Scientist: The target is an integron gene cassette protein from Pseudomonadota: MPITPDQNQILAFAVYELRLLLAGHLGSNSQGDPSVRTAAHLAYALHNQALAVLEGKSFDPVQAVEAIAGVDKRFGENFLQQLSEAVNRAV

The starting nanobody, numbered sequentially along its chain, is: EVQLVESGGGLVQPGGSLRLSCTASGMIFNDILMGWYRQAPGNQRELAATIIGERRPYYADSVKGRFTISRDKNTVYLQMNSLKPEDTAVYYCHLFTEYNDRNYRTYWGQGTQVTVSS

A model of the two together, with the target as the first chain:
Amino acid sequence: MPITPDQNQILAFAVYELRLLLAGHLGSNSQGDPSVRTAAHLAYALHNQALAVLEGKSFDPVQAVEAIAGVDKRFGENFLQQLSEAVNRAV
Amino acid sequence: EVQLVESGGGLVQPGGSLRLSCTASGMIFNDILMGWYRQAPGNQRELAATIIGERRPYYADSVKGRFTISRDKNTVYLQMNSLKPEDTAVYYCHLFTEYNDRNYRTYWGQGTQVTVSS
């Protein structure tokens, strides 16, 4: 029976690949669509934790939310509030 | 202005239990994480357990099945059962919450010593 990656590894891989695909939109330059730049920075904010999951290491949720808070502040977003609402609505 | 008050640490024999509590006071908006880190001598501070919102506990592998985190409003509890000498550490309450519009801040307690020794 083939071994399948668990769902956490699949999701972490998606974040890792999004960071690579969007890497050209990182940095201090204001080139590109603001929404695309926001997505690039969100994927970048999570890349260390995505790599940790792919390597079988412990996920650190504090580091993850601190990094997302930086994206919220830089781009005027509310991703952390959305995260909290999503978690509290679990079915 | 936000203050974390911890209690419940102490000396216990292996196999024993302790319950830590931490109460956050002050103006708290949209808190994201509230939980516990620990630091043994010579080690880096590591996550023990945390709650995302009031619904989702998360445990380090080293404590899973032995520790239970729970939360009631602004107070978080860590029930520690089947304690081992390896659990000896200073336990720090942690709160990550909005300070003002879109600005988040981490707050740490002063730490409470847990010692597991015969």

Colleague: Every structure and effect here comes from computed prediction rather than measurement.

Scientist: What is the effect on affinity of aspartate in place of the binder's Tyr58 and leucine in place of Tyr104?

Colleague: Negative, by prediction. In the parent, our best design so far, Tyr58 in CDR2 touches the target's Phe59 and Pro61 and hydrogen-bonds to the Phe59 backbone. Tyr104 in CDR3 rests on the target's Ala69 and Leu80. The mutant has no reliable pose, and losing either ring could be responsible.

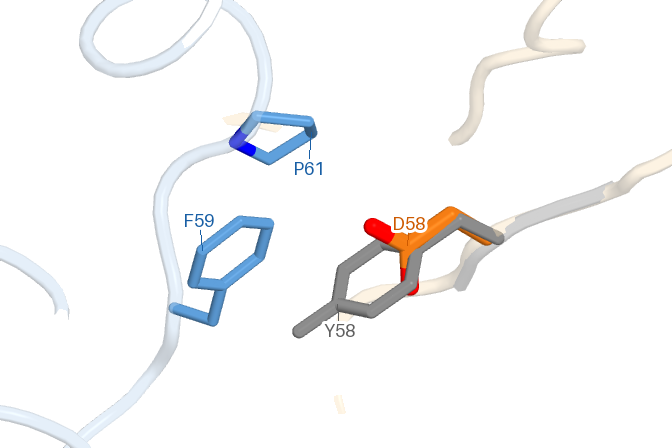
Aspartate in place of Tyr58, overlaid on the parent's pose near Phe59 and Pro61, with the old side chain gray, the new orange and target residues blue. Each close-up shows one of several predicted models, with close polar atoms joined by dashes; the text follows the consensus of the predictions, so the two can differ.

Scientist: Where does leucine in place of Phe96 land relative to the parent?

Colleague: Below it in predicted binding. This CDR3 ring spans the target's Val65, Glu66, Ala69 and Leu80, and with leucine no convincing pose emerges. Hydrophobicity alone seems insufficient here.

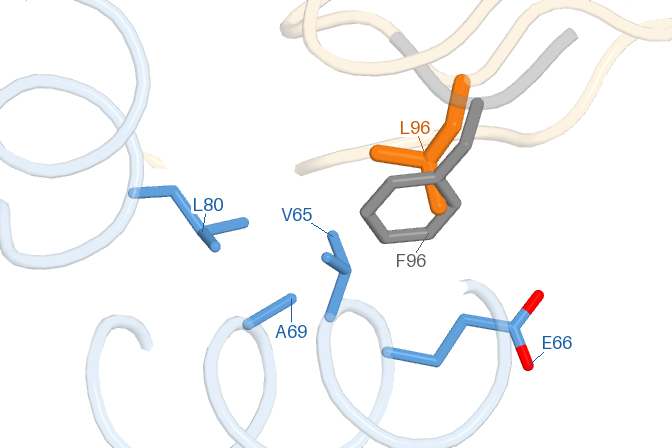
Leucine in place of Phe96, with target Val65, Glu66, Ala69 and Leu80.

Scientist: Does binding improve with isoleucine in place of Thr50 and glutamine in place of Arg102?

Colleague: No, it is predicted to decline. Thr50 in CDR2 only grazes the target's Pro61, while Arg102 in CDR3 hydrogen-bonds to the target's Asn78 and the backbone of Gly76 and Glu77. The mutant's pose is uncertain, and neither change can be singled out.

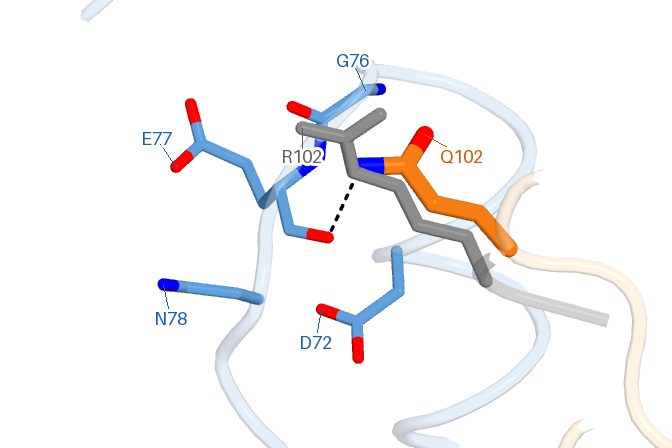
Glutamine in place of Arg102, with target Asp72, Gly76, Glu77 and Asn78.

Scientist: Does glutamine in place of Asp31, with methionine in place of Tyr104, weaken binding?

Colleague: Yes, in the prediction. Asp31 in CDR1 hardly reaches the target's Ser84, so I suspect the trade of Tyr104's rigid ring for a flexible chain. With both changed and no dependable pose, that remains a guess.

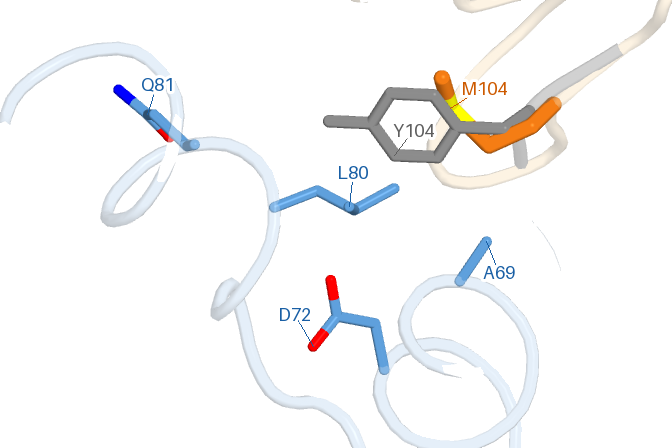
Methionine in place of Tyr104, with target Ala69, Asp72, Leu80 and Gln81.

Scientist: Do alanine in place of Thr97 and glycine in place of Arg102 weaken or strengthen the grip?

Colleague: Neither; the modelled grip is essentially unchanged, so we keep the parent. Position 97 in CDR3 has no lasting contact either way, and glycine gives up all of Arg102's hydrogen bonds. Those seem dispensable, which casts suspicion on isoleucine at 50 in the earlier pair.

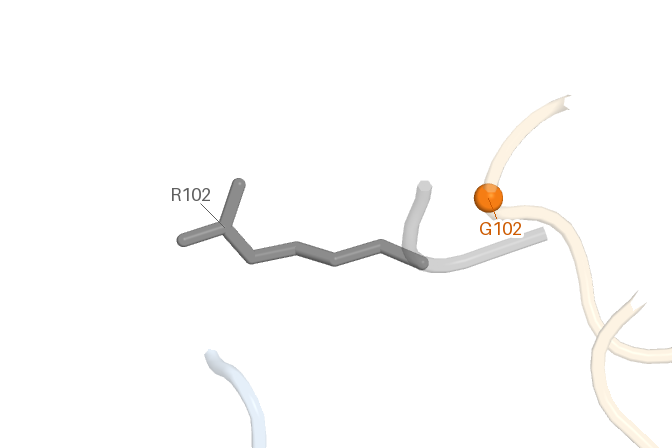
Glycine in place of Arg102, with the parent overlaid on the new pose and no target residue near enough to draw.

Scientist: How does leucine in place of Ile52 affect affinity?

Colleague: Positively, by prediction, and this becomes the parent. Isoleucine at this CDR2 position touches the target's Val87, whereas leucine reaches Leu83 too. Branching farther from the backbone probably fits that nonpolar patch better, although the binder's Phe96 loses contact with the target's Leu80.

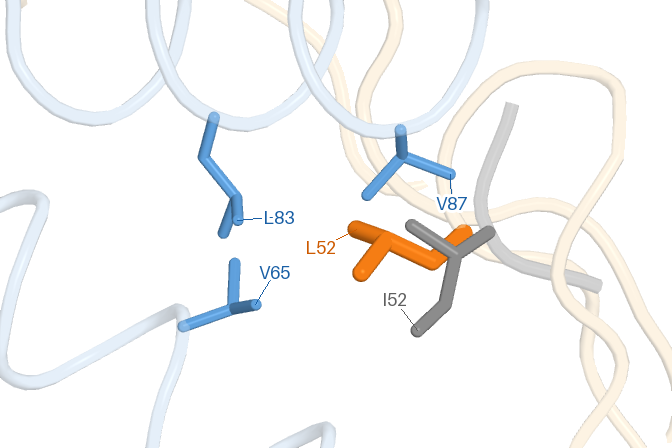
Leucine in place of Ile52, with target Val65, Leu83 and Val87.

Scientist: Where does glutamine in place of Gly53 land?

Colleague: Below the parent in computed binding. This CDR2 glycine just brushes the target's Ser84 and Asn88. Glutamine gains a hydrogen bond to Ser84, but the binder's Leu52 loses the target's Leu83, and its Glu54 loses a backbone hydrogen bond to Asn88. The long side chain may displace the loop.

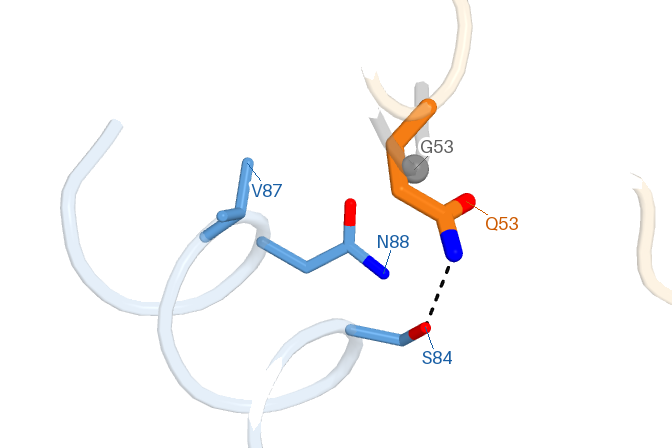
Glutamine in place of Gly53, with target Ser84, Val87 and Asn88.

Scientist: Is binding better with tyrosine in place of Thr50?

Colleague: No, predicted binding falls. Threonine's light touch on the target's Pro61 gives way to a complex with no trustworthy pose. There may be too little room for a ring.

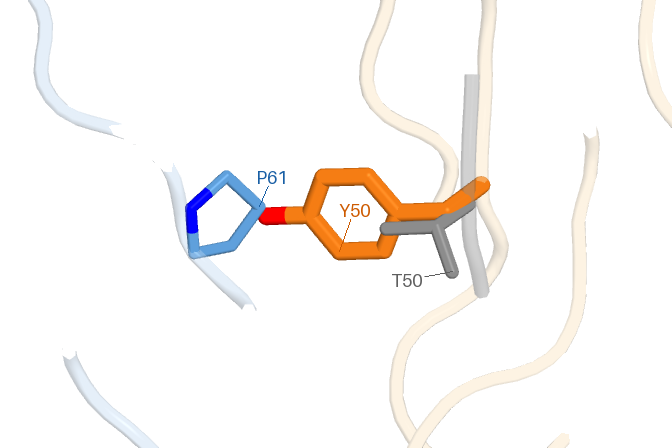
Tyrosine in place of Thr50, with target Pro61.

Scientist: Does tryptophan in place of Arg55 weaken binding?

Colleague: It is expected to, yes. This CDR2 arginine lies against the target's Asn88 and hydrogen-bonds to the backbone of Asn88 and Ala90. Tryptophan keeps the packing but loses those bonds, and the binder's Ile32 loses the target's Val65 and Leu80. A flexible donor probably suits the exposed carbonyls at this helix end.

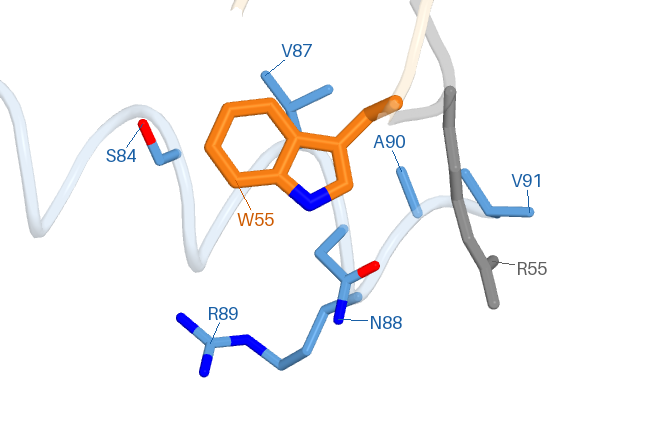
Tryptophan in place of Arg55, with target Ser84 and Val87 through Val91.

Scientist: What happens to the grip with tryptophan in place of Tyr58 and leucine in place of Asn100?

Colleague: The predicted grip strengthens, and both changes carry forward. Tryptophan keeps the hydrogen bond to the target's Phe59 backbone and the packing on Pro61, though it no longer packs on Phe59. Position 100 in CDR3 makes no stable contact before or after. The contacts don't clearly explain the gain.

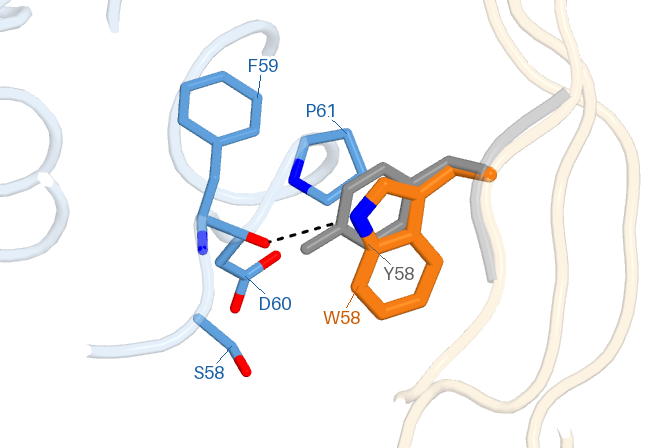
Tryptophan in place of Tyr58, with target Ser58, Phe59, Asp60 and Pro61.

Scientist: What is the effect of leucine in place of Asn30, isoleucine in place of Asp31, alanine in place of Gly53 and leucine in place of Tyr99?

Colleague: Positive for predicted affinity, so the parent takes all four. Leu30 in CDR1 now packs against the target's Gln81, which asparagine only skimmed. Ala53 settles on the target's Ser84 and Val87, perhaps filling a gap too small for glutamine. Ile31 and, in CDR3, Leu99 make no persistent contact. The binder's Tyr104 also gains a hydrogen bond to the target's Asp72. The credit belongs to the group.

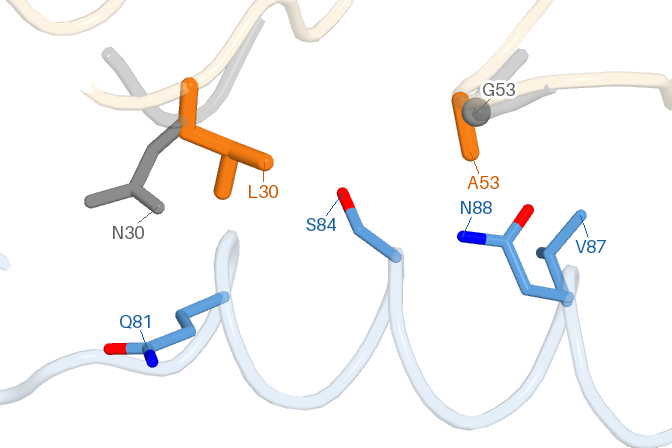
Alanine in place of Gly53 and leucine in place of Asn30, with target Gln81, Ser84, Val87 and Asn88.

Scientist: Where does arginine in place of Phe96 land?

Colleague: Far below the parent in predicted binding. Arginine still touches the target's Glu66 but loses Val65 and Ala69. An opposite charge nearby apparently cannot replace a flat ring covering that helix face.

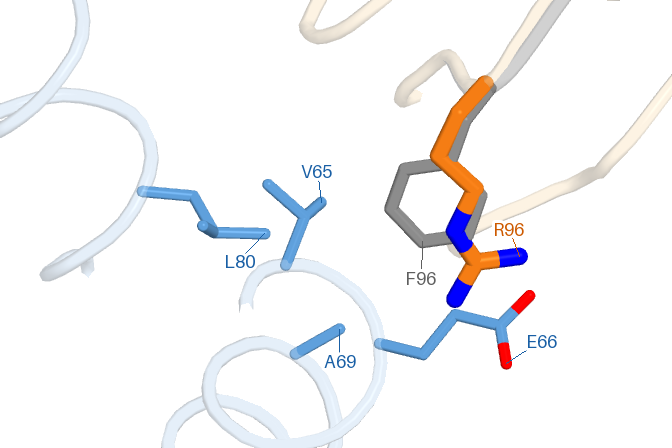
Arginine in place of Phe96, with target Val65, Glu66, Ala69 and Leu80.

Scientist: Does phenylalanine in place of Trp58 improve binding?

Colleague: No, predicted binding is on a par, and tryptophan stays. Phenylalanine cannot hydrogen-bond to the target's Phe59 backbone, but it packs on both Phe59 and Pro61. Aromatic packing appears sufficient.

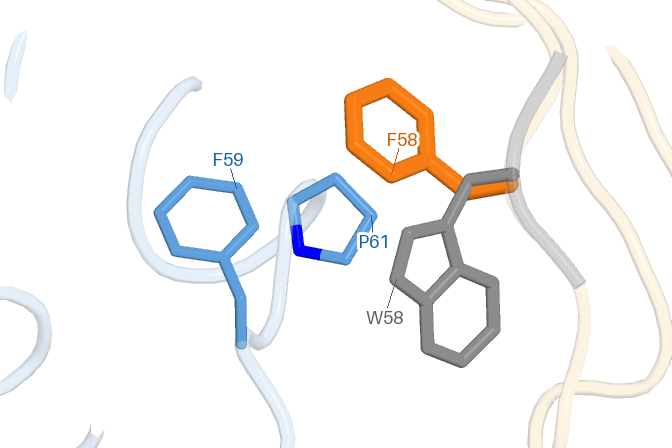
Phenylalanine in place of Trp58, with target Phe59 and Pro61.

Scientist: Is binding weakened by tyrosine in place of Phe29, proline in place of Ile32, leucine in place of His94 and threonine in place of Tyr104?

Colleague: Yes, greatly, by prediction. In CDR1, Tyr29 gains a hydrogen bond to the target's Gln81, but Pro32 keeps only Leu80 and loses Val65. In CDR3, Leu94 scarcely meets the target's Val62, where histidine packed, and Thr104 keeps Ala69 but loses Asp72 and Leu80. The combined losses probably outweigh the new bond.

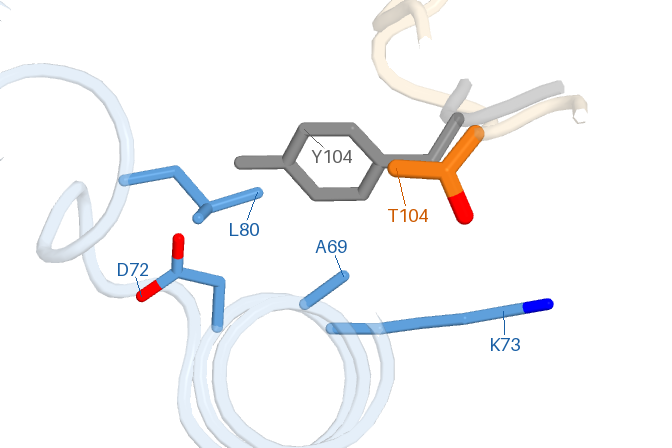
Threonine in place of Tyr104, with target Ala69, Asp72, Lys73 and Leu80.

Scientist: Does leucine in place of Arg56 loosen or tighten the grip?

Colleague: Neither, as modelled, so arginine stays. Both residues at this CDR2 position lie against the target's Val87, suggesting that arginine contributes through its hydrocarbon stem more than its charge.

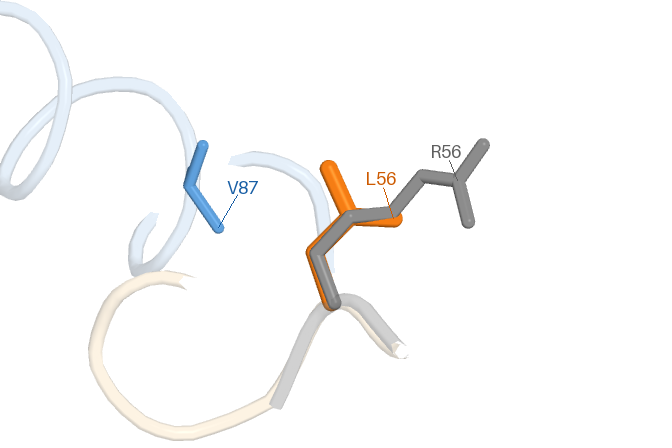
Leucine in place of Arg56, with target Val87.

Scientist: How is affinity affected by serine in place of Leu30, histidine in place of Leu33, arginine in place of Thr50 and glycine in place of Arg55?

Colleague: The predicted effect is strongly negative, with no credible pose. In the parent, Leu33 in CDR1 covers the target's Val62 and Val65, Leu30 meets Gln81, and Arg55 bonds to the Asn88 backbone. Polar groups on those valines, crowding near the target's Pro61 or the lost contacts could each contribute.

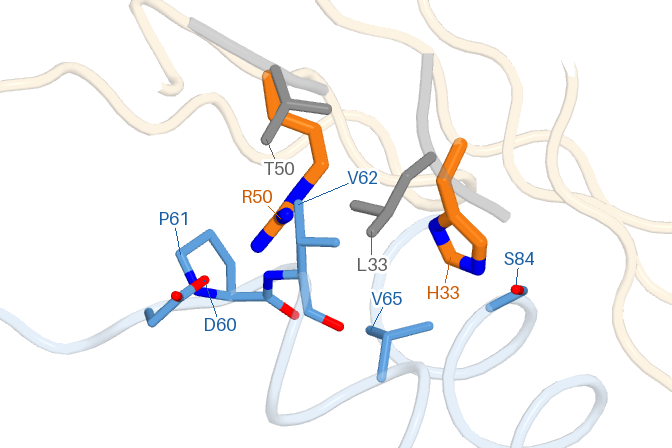
Histidine in place of Leu33 and arginine in place of Thr50, overlaid on the parent's pose with target Asp60, Pro61, Val62, Val65 and Ser84.

Scientist: Where do proline in place of Leu52 and tyrosine in place of Phe96 leave us?

Colleague: Far below the parent in computed binding, and without a settled pose. Proline could distort CDR2 and forfeit the target's Leu83 and Val87, while tyrosine adds a hydroxyl near the target's Val65 and Ala69. The pair doesn't reveal whether tyrosine alone is tolerated.

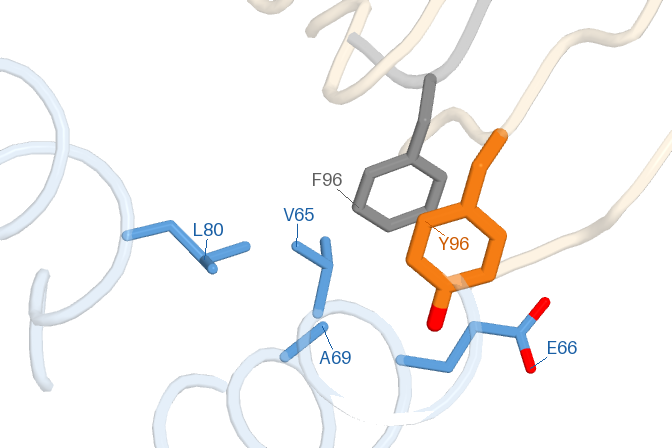
Tyrosine in place of Phe96, with target Val65, Glu66, Ala69 and Leu80.

Scientist: Does binding improve with methionine in place of Thr50, leucine in place of Ala53, histidine in place of Arg102 and leucine in place of Tyr104?

Colleague: No, it is predicted to decline sharply, and the pose is unresolved. Arg102 by now hardly touches the target. Likelier causes are extra bulk at 50 and 53, or losing Tyr104's ring and its bond to the target's Asp72.

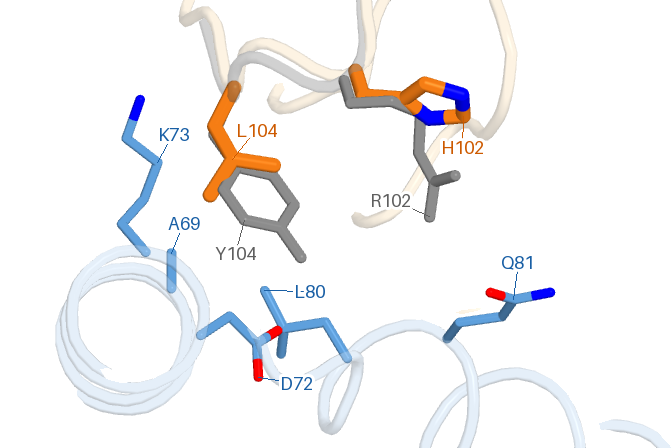
Leucine in place of Tyr104 and histidine in place of Arg102, overlaid on the parent's pose with target Ala69, Asp72, Lys73, Leu80 and Gln81.

Scientist: Does serine in place of Phe29, with phenylalanine in place of Trp58, weaken binding?

Colleague: No, predicted binding looks unaffected, and the parent stays. Serine gives up only a glancing contact with the target's Gln81, while Phe58 again trades the hydrogen bond for packing on the target's Phe59.

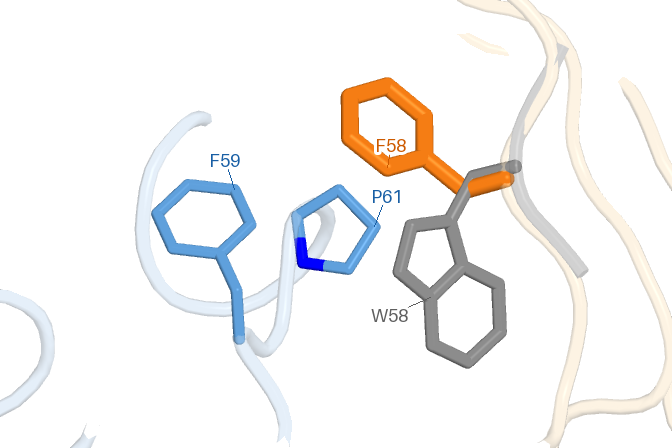
Phenylalanine in place of Trp58, with target Phe59 and Pro61.

Scientist: Which design is best overall?

Colleague: The one carrying Leu30, Ile31, Leu52, Ala53, Trp58, Leu99 and Leu100. It is predicted to bind far better than the start, with moderate confidence in its interface. Its sequence is: EVQLVESGGGLVQPGGSLRLSCTASGMIFLIILMGWYRQAPGNQRELAATILAERRPWYADSVKGRFTISRDKNTVYLQMNSLKPEDTAVYYCHLFTELLDRNYRTYWGQGTQVTVSS

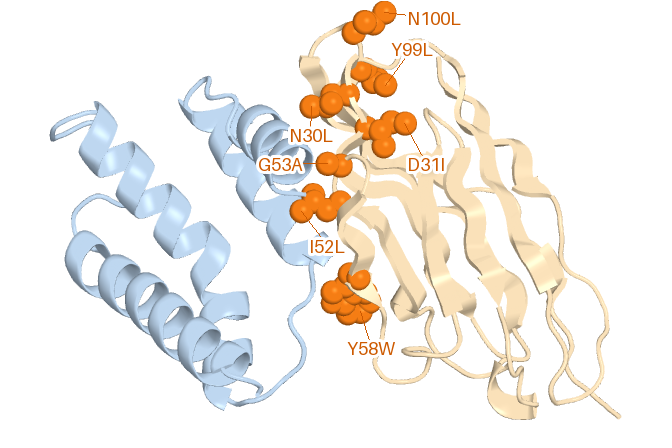
The final complex, with the target pale blue, the binder pale orange and side chains differing from the start as orange spheres.

Scientist: What does this target want from a binder?

Colleague: The predictions favor close, largely nonpolar packing on its helices. That means phenylalanine at binder position 96 over the target's Val65, Glu66 and Ala69, leucine at 52 against Leu83 and Val87, and an aromatic ring at 58 on Pro61. They favor a small residue at 53 beside the target's Ser84, and arginine at 55 to bond with the Asn88 backbone.

The best design also has Ile32, Leu33 and His94 over the target's Val62 and Val65, Leu30 on Gln81, and Tyr104 across Ala69, Asp72 and Leu80, though these are only tested in combinations. Binder positions 29, 56 and 102 look more forgiving. The predictions argue against bulk at 50, a long side chain at 53, removing the ring at 96, and gaining a hydrogen bond at the expense of neighboring packing.